# Mutating a nanobody against a Cro/Cl family transcriptional regulator

The surface this nanobody covers combines a partly hydrophobic helix face, neighbouring strands, and a loop bearing charged side chains. It belongs to a Cro/Cl family transcriptional regulator from Deinococcaceae.

Target sequence: MESRRSEILSLVHQHGELPVAELSKLLGVSEVTVRSDLKALAEAGQVRRARGSVRPPLELRRESPLEQTRHEHSAAKRRIGRAAAALVRDGETVFLDVGSTTTEVARALSPTLQGVTVVTNGLNIALELERLSGVRVIVTGGTLRPLQHSLVSPYALDVLKHIHADRLFLGCNGVHPEHGVTNANHEEAEVKRLMVAQAREVVVVADHSKLGQVSRAHIAPIGGVTTLITNRRGPEPPAELDGALREMCLV

Starting binder: EVQLVESGGGLVQPGGSLRLSCAASGFPHFFLISIGWVRRAPGKGEELVAYMIRVFGETDYADSVKGRFTISADISKNTAYLQMNSLRVEDTAVYYCAKVGDVERYYFKHWGQGTLVTVSS

Co-folded model of the target and the binder:
Amino acid sequence: MESRRSEILSLVHQHGELPVAELSKLLGVSEVTVRSDLKALAEAGQVRRARGSVRPPLELRRESPLEQTRHEHSAAKRRIGRAAAALVRDGETVFLDVGSTTTEVARALSPTLQGVTVVTNGLNIALELERLSGVRVIVTGGTLRPLQHSLVSPYALDVLKHIHADRLFLGCNGVHPEHGVTNANHEEAEVKRLMVAQAREVVVVADHSKLGQVSRAHIAPIGGVTTLITNRRGPEPPAELDGALREMCLV
Amino acid sequence: EVQLVESGGGLVQPGGSLRLSCAASGFPHFFLISIGWVRRAPGKGEELVAYMIRVFGETDYADSVKGRFTISADISKNTAYLQMNSLRVEDTAVYYCAKVGDVERYYFKHWGQGTLVTVSS
Repeated sequence: MESRRSEILSLVHQHGELPVAELSKLLGVSEVTVRSDLKALAEAGQVRRARGSVRPPLELRRESPLEQTRHEHSAAKRRIGRAAAALVRDGETVFLDVGSTTTEVARALSPTLQGVTVVTNGLNIALELERLSGVRVIVTGGTLRPLQHSLVSPYALDVLKHIHADRLFLGCNGVHPEHGVTNANHEEAEVKRLMVAQAREVVVVADHSKLGQVSRAHIAPIGGVTTLITNRRGPEPPAELDGALREMCLV
Repeated sequence: EVQLVESGGGLVQPGGSLRLSCAASGFPHFFLISIGWVRRAPGKGEELVAYMIRVFGETDYADSVKGRFTISADISKNTAYLQMNSLRVEDTAVYYCAKVGDVERYYFKHWGQGTLVTVSS
């Protein structure tokens, strides 16, 4: 019972919304037994129930260090980064958000770019961009979150509110058709919300593990996303997500 | 509003050539999407004959057309092309261009209206 309920939590966390029938099949128990377990878990606030299915609670997980997350799905992040970097044109101003996927965007920017300004609150991203003579880098400043290499409020906001960008490359912990783009950390989400507000185009860069996920802090409604770039070689994206997005690009 | 419009079909003799065009509009970033050509011959199902991921220059072709058909794109015109050479009677079909999601699951979106290619003497 306790072991079975822990397994349910793992499966729901891993897959997002999951039908009761599928849980019954995976666990080798009756649907009645699964519903009894789900009732107990929902009463404890550990899942949310829907008709015939179960969903995780709004994300409460602890944030993983950037150095750890950069090794997760690394091939997918590199392809996403290469595709996103190809959007950048000479003369543009670009916001480049924090995260392991946006780090791959920075790494993939062409050395032939000229007259480009990149504004970032990612210290590691600023260092990656030093190799690019045609790119001017503005680092926002702010309070450093050491393991994330991100600069946050209040001083990051002071810089960003004075800059308009042609394009934002936005990282996230979740992209969901109903709950939009979300982040694990509230202070990062505050910076990301301002980046979204100051950018003409919002390009979300997220590998397949972020699709259908909801994390603690809201960044933007799904309608505020111009394009989602995600990888081709992952689980099928939730069908509702593709329909909710203006553009979803599998690369 | 996203739209794909095919053109360039017609009647051609075996061994001849045609170039199909697929004009795209409404895509924020045309060159990031995978564009493919799907054909439907009378009494047959849909066959993906060619597709392209423009940003990486990656292309693939069905065995039935490999070496004879070439997919390409002009990003400045938001247009994809299918150059069809050495045409055979069995290439007769309505040709559609579509946004290709997952090739193995045949997940295609934003279909055009199609353009008829007839190969006969």

Every structure and outcome here is a model's prediction, not a laboratory measurement. Numbering runs sequentially along each chain rather than following an antibody scheme. Each step mutates the baseline, the best binder so far, and its mutations carry forward only if predicted binding improves.

## Step 1: P28D/S34G

In the binder's first recognition loop, CDR1, P28 rests against target T226, R246 and E247, while S34 hydrogen-bonds to target R232. The predicted verdict is that binding worsens.

The variant has no reliable placement on the target. Aspartate may be repelled by target E247, and glycine lacks serine's hydrogen-bonding hydroxyl.

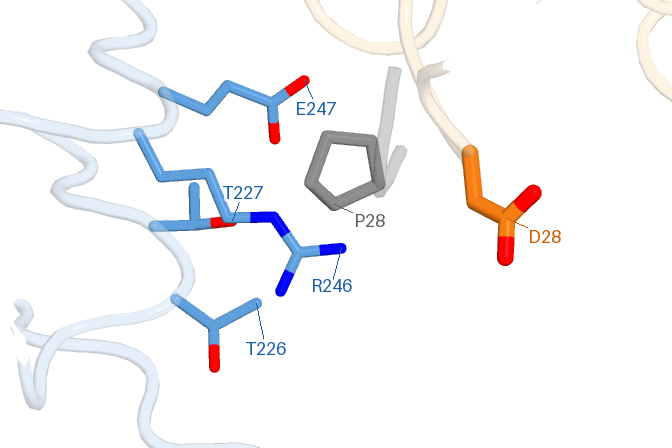
P28D overlaid on the baseline pose, with the old side chain gray, the new one orange, and target T226, R246 and E247 blue. Here and below, any dashes link polar atoms that lie close in one sampled model; the text goes by what most predictions agree on, which may be fewer bonds.

## Step 2: L32Y/R105Q

Binder L32 nestles among target A83, L87, I229 and C249, and R105 in CDR3 forms a salt bridge with target E236. Per the model, binding moves downward from the baseline.

No convincing pose emerges. Tyrosine is plausibly too bulky for that hydrophobic pocket, and neutral glutamine cannot maintain a salt bridge.

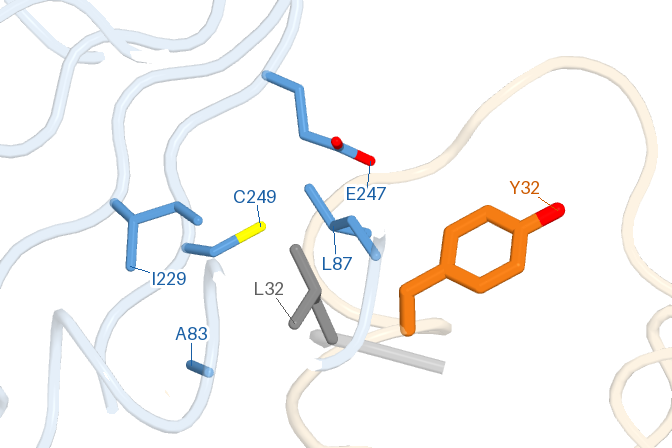
L32Y overlaid on the baseline pose, among target A83, L87, I229 and C249.

## Step 3: L32R/V100E

The pocket residue L32 changes alongside V100 in CDR3, which only grazes target R232. This binder is expected to stick less well than the baseline.

Its position is uncertain. Burying arginine's charge among nonpolar side chains is probably costly, though V100E may contribute.

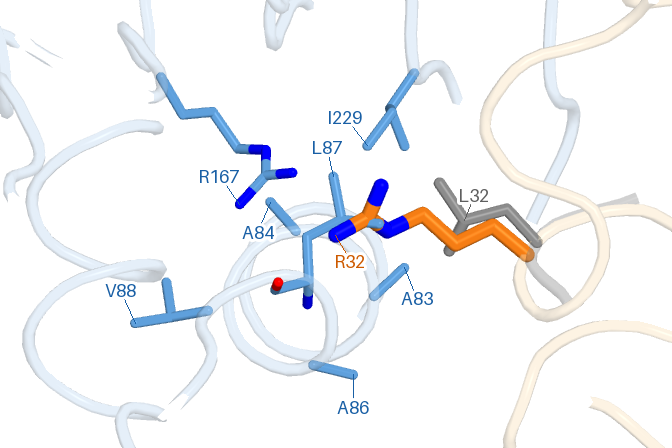
L32R overlaid on the baseline pose, near target A83, L87 and I229.

## Step 4: H29K/E58K

Binder H29 touches target L87 and T227 and hydrogen-bonds to target E201, with a backbone hydrogen bond to target E247. E58 in CDR2 pairs with target R79. Modelled binding worsens.

The model cannot settle on a pose. E58K puts a positive charge where a negative one faces arginine, a likely penalty that cannot be separated from H29K.

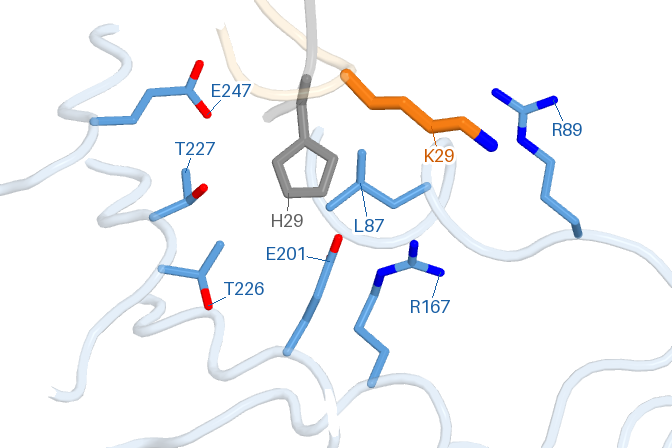
H29K overlaid on the baseline pose, near target L87, E201, T227 and E247.

## Step 5: V103I/R105A

In CDR3, V103 has no consistent partner, whereas R105 lies against target E236 in a salt bridge. Relative to the baseline, computed binding falls.

There is no dependable pose to inspect. This baseline may rely on the salt bridge, although an effect of isoleucine on loop shape remains possible.

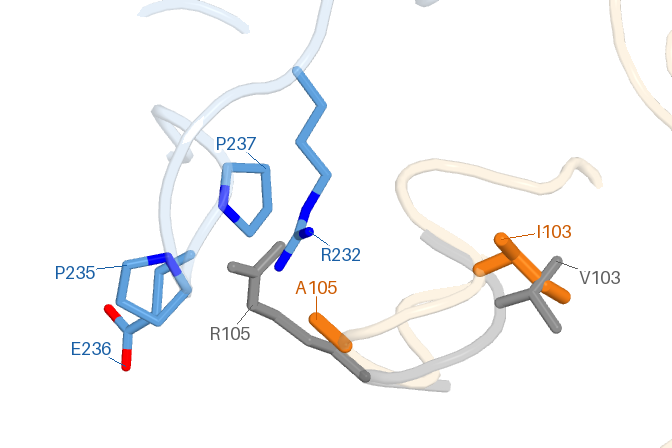
R105A and V103I beside target R232, P235, E236 and P237.

## Step 6: H29N/G101L

Binder H29 sits by target L87, E201, T227 and E247, and G101 in CDR3 makes a backbone hydrogen bond to target R232. The variant is predicted to stick far better and becomes the baseline.

L101 packs against target D242, M248 and L250. N29 keeps the target L87 and E247 contacts and hydrogen-bonds to target T227. Binder I33 now meets target E247, and binder R105 and Y107 reach target P237, while binder S34 and I53 loosen from target R232. Leucine probably buries surface that glycine cannot cover, but neither mutation is tested alone.

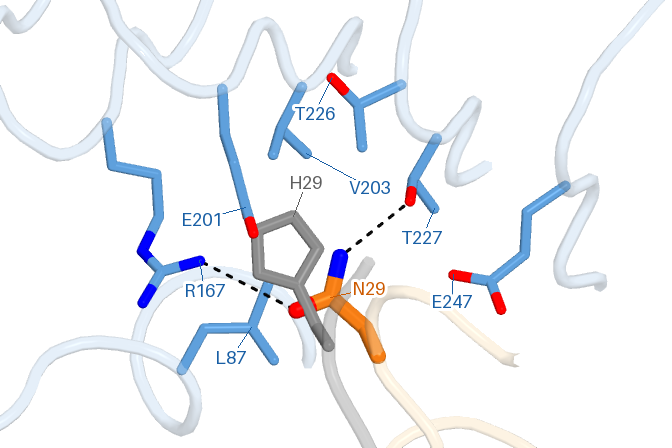
H29N among target L87, E201, T227 and E247.

## Step 7: R105S/K109T

Binder R105 now lies along the target loop from G234 to P237, hydrogen-bonding to its backbone, and K109 in CDR3 forms a salt bridge with target D242. Predicted binding holds steady, so the baseline stays.

Both shorter side chains merely brush the target. However, binder D102 gains a salt bridge with target R232, which binder E104 also touches, perhaps offsetting the losses.

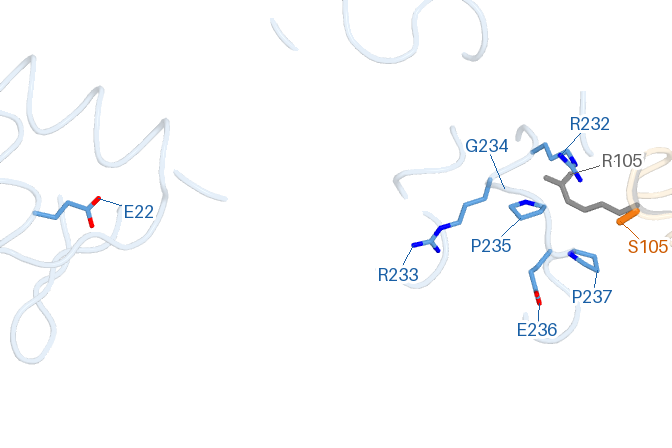
R105S beside target residues R232 through P237.

## Step 8: L32Y/E58R

Binder L32 fills the pocket between target A83, L87, I229 and C249, and binder E58 pairs with target R79. Per the model, binding drops sharply.

No trustworthy pose remains. Crowding in the pocket and repulsion between arginines are both plausible, echoing steps 2 and 4.

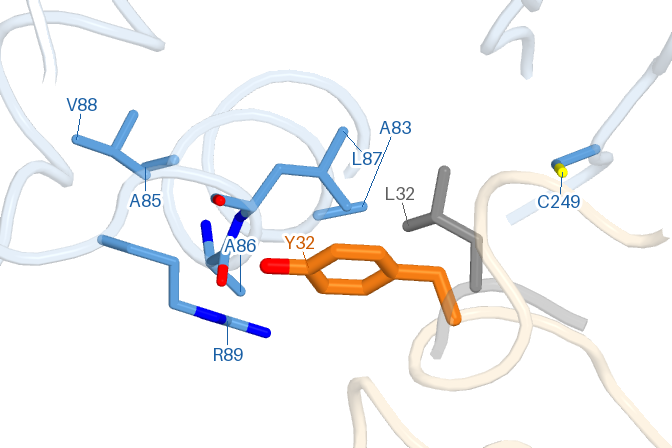
L32Y overlaid on the baseline pose, near target A83, L87 and C249.

## Step 9: I33Q/I53Q

I33 in CDR1 leans on target E247, while I53 in CDR2 skims target R79 and R232. This binder is expected to hold less well than the baseline.

Q33 hydrogen-bonds to target E247 and Q53 to the backbone of target L250, and further hydrogen bonds appear elsewhere. Yet binder L101 loses its packing on target D242, as does binder R105 on target P237. The new bonds may not repay the lost packing and the cost of stripping water from polar groups.

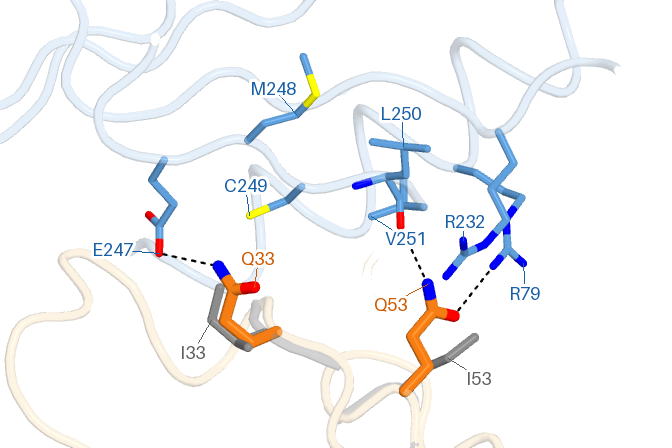
I33Q and I53Q with target R79, R232, E247 and L250.

## Step 10: F31V/V103W

F31 in CDR1 rests on target A86, and binder V103 hardly reaches target R232. The computed verdict is about the same binding, and neither mutation is kept.

V31 only grazes target L87, and W103 finds no stable partner. The aromatic ring at position 31 therefore seems dispensable.

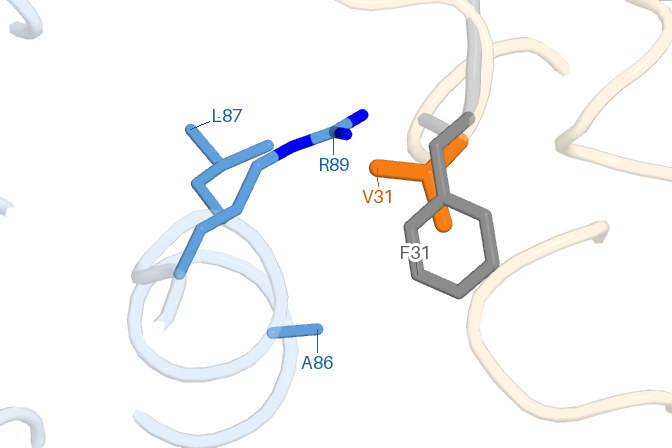
F31V beside target A86, L87 and R89.

## Step 11: F27Y/R105T

F27 in CDR1 has marginal contact with target E247, and binder R105 follows the target loop from G234 to P237. Modelled binding moves neither up nor down, leaving the baseline in place.

Y27 stays peripheral, and T105 touches target P237. As in step 7, binder D102 and E104 engage target R232, suggesting that this CDR3 has an alternative way to hold the loop.

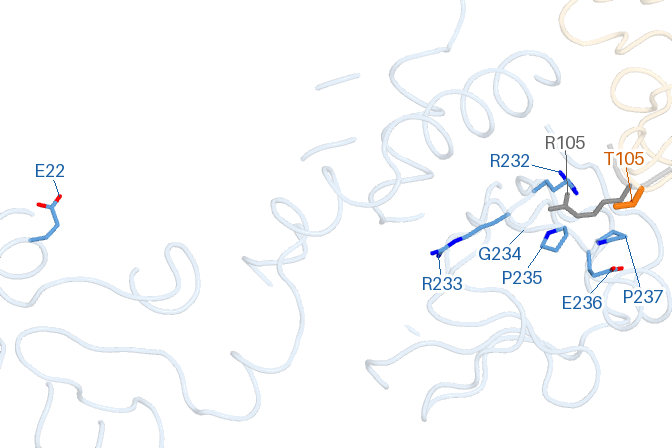
R105T beside target residues R232 through P237.

## Step 12: F31R/I33N

Binder F31 and I33 lie against target A86 and E247, respectively. The variant is predicted to stick better and becomes the baseline.

R31 hydrogen-bonds to the backbone of target A86 and touches target L87, and N33 hydrogen-bonds to target E247, although binder F56 leaves target V251. Polar side chains plausibly suit these polar partners. Glutamine also bonds to target E247 in step 9, so that bond alone guarantees nothing: side-chain length or the accompanying mutation may matter.

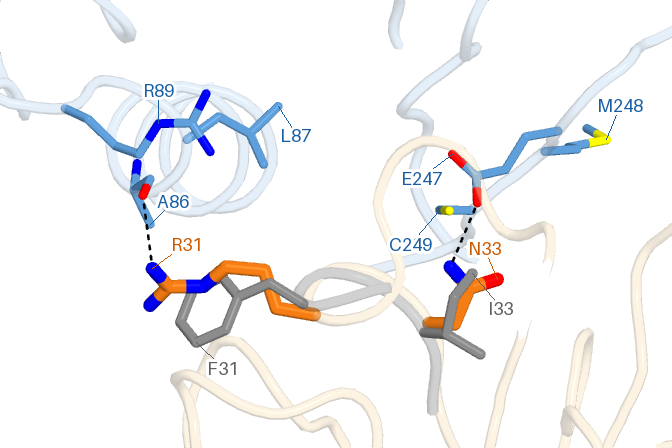
F31R and I33N with target A86, L87 and E247.

## Step 13: V55G/L101Q

V55 in CDR2 covers target A83, and binder L101 contacts target D242, M248 and L250. Predicted binding worsens greatly.

G55 scarcely reaches target A86, and Q101 trades its packing for a hydrogen bond to the backbone of target M248. Binder L32, R105 and Y107 also shed contacts. Lost hydrophobic burial at either mutated site, or both, is the likely cause.

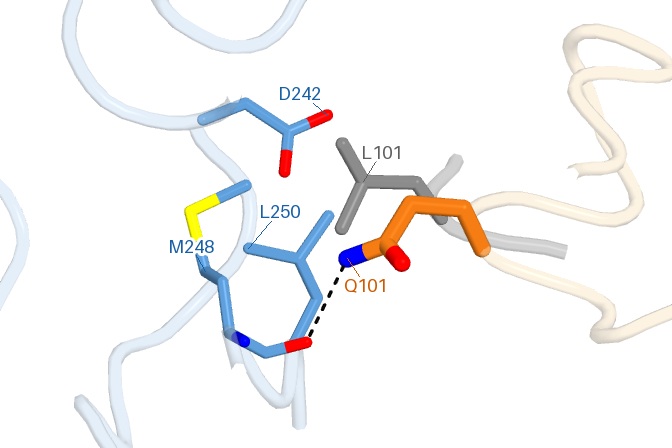
L101Q against target D242, M248 and L250.

## Step 14: F27Y/L32M

Binder F27 brushes target E247, while L32 occupies the target's hydrophobic pocket. In the model, binding declines from the baseline.

Both replacements keep the same partners, and binder N29 even gains a hydrogen bond to target E201, so the contacts do not explain the result. F27Y appears harmless in step 11, which casts suspicion on the longer, more flexible methionine.

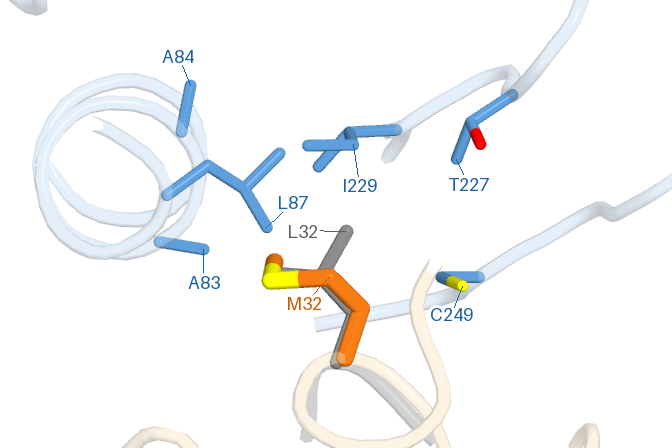
L32M among target A83, L87, I229 and C249.

## Step 15: E58K/Y107W

Binder E58 pairs with target R79. Y107 in CDR3 sits on target P237 and A239 and hydrogen-bonds to target D242. This binder is expected to stick far worse than the baseline.

It cannot be placed with confidence. Charge reversal at 58 is again a suspect, but tryptophan also adds bulk and lacks tyrosine's hydroxyl.

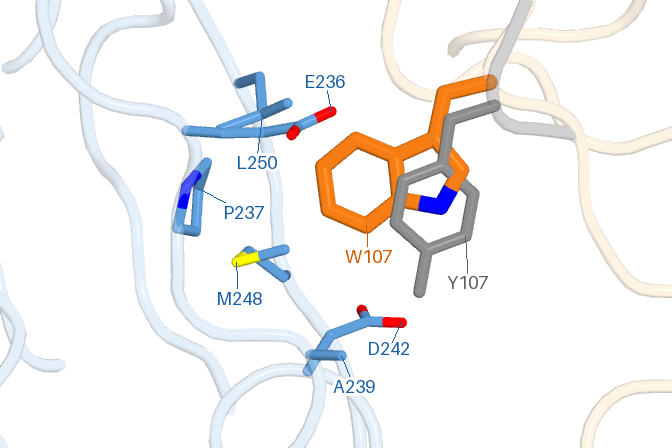
Y107W near target P237, A239 and D242.

## Step 16: N33L/S34G

Binder N33 hydrogen-bonds to target E247, and S34 lightly touches target R232 and L250. The computed verdict is much weaker binding.

Neither new residue holds a contact, and binder R31 and R105 slip from target L87 and P235, respectively. Leucine cannot replace the hydrogen bond, and glycine may make CDR1 more flexible.

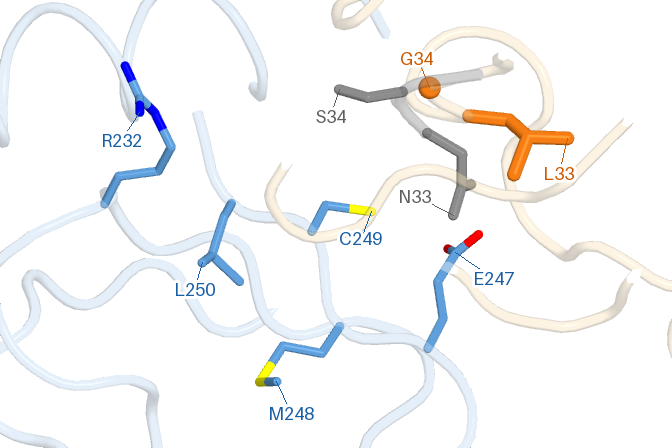
N33L and S34G with target R232, E247 and L250.

## Step 17: L32V/Y106R

Binder L32 contacts target A83, L87, I229 and C249, while Y106 in CDR3 has no consistent partner. Per the model, binding moves upward, and both mutations are kept.

V32 retains the same pocket partners, and R106 makes no steady contact. Binder N29 gains hydrogen bonds to target R167 and E201, while binder R31 and R105 lose packing on target L87 and E236, respectively. Compact valine may let CDR1 settle more favorably, though an indirect effect of R106 is also possible.

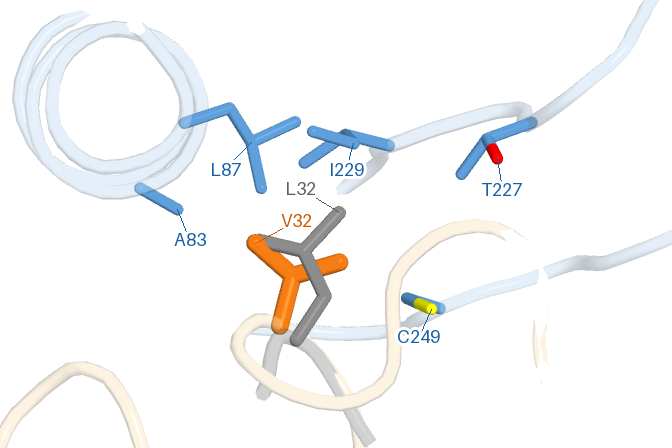
L32V among target A83, L87, I229 and C249.

## The resulting design

The best design overall carries H29N/F31R/L32V/I33N/G101L/Y106R, from steps 6, 12 and 17, and is predicted to bind far better than the start, with a confidently modelled interface.

Final binder: EVQLVESGGGLVQPGGSLRLSCAASGFPNFRVNSIGWVRRAPGKGEELVAYMIRVFGETDYADSVKGRFTISADISKNTAYLQMNSLRVEDTAVYYCAKVLDVERRYFKHWGQGTLVTVSS

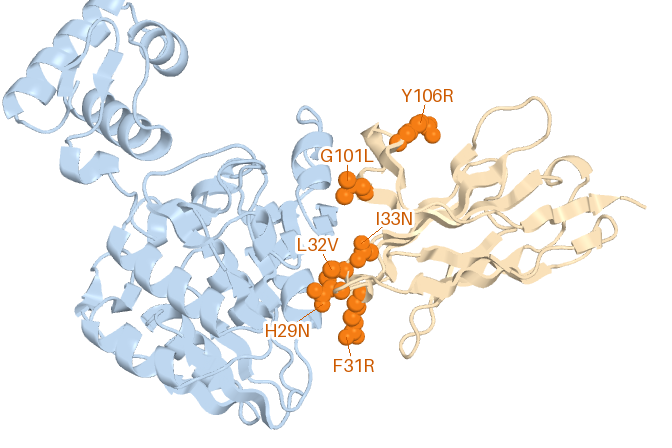
The whole final complex, with the target pale blue, the binder pale orange, and side chains that differ from the start as orange spheres.

## What this target wants from a binder

The predictions favor hydrophobic anchors: a compact aliphatic residue such as valine at binder position 32, in the pocket of target A83, L87, I229 and C249, and leucine at binder position 101, against target M248 and L250. Binder V55 and F56 cover the target helix around A83, and binder P28 rests on target T226 and E247.

Around these anchors, they favor matched polar groups. Asparagine at binder position 29 reaches target R167, E201 and T227, arginine at 31 bonds to the backbone of target A86, and asparagine at 33 meets target E247. Binder E58 complements target R79, and binder Y107 bonds to target D242. Binder positions 105 and 109 accept small polar residues once H29N/G101L is present.

The predictions disfavor bulky, long or charged residues at binder position 32, positive charge at 58, glycine at 34, and exchanging the packing at 101 for a hydrogen bond. Because every step changes two residues, these preferences are inferences, firmest where different pairings agree.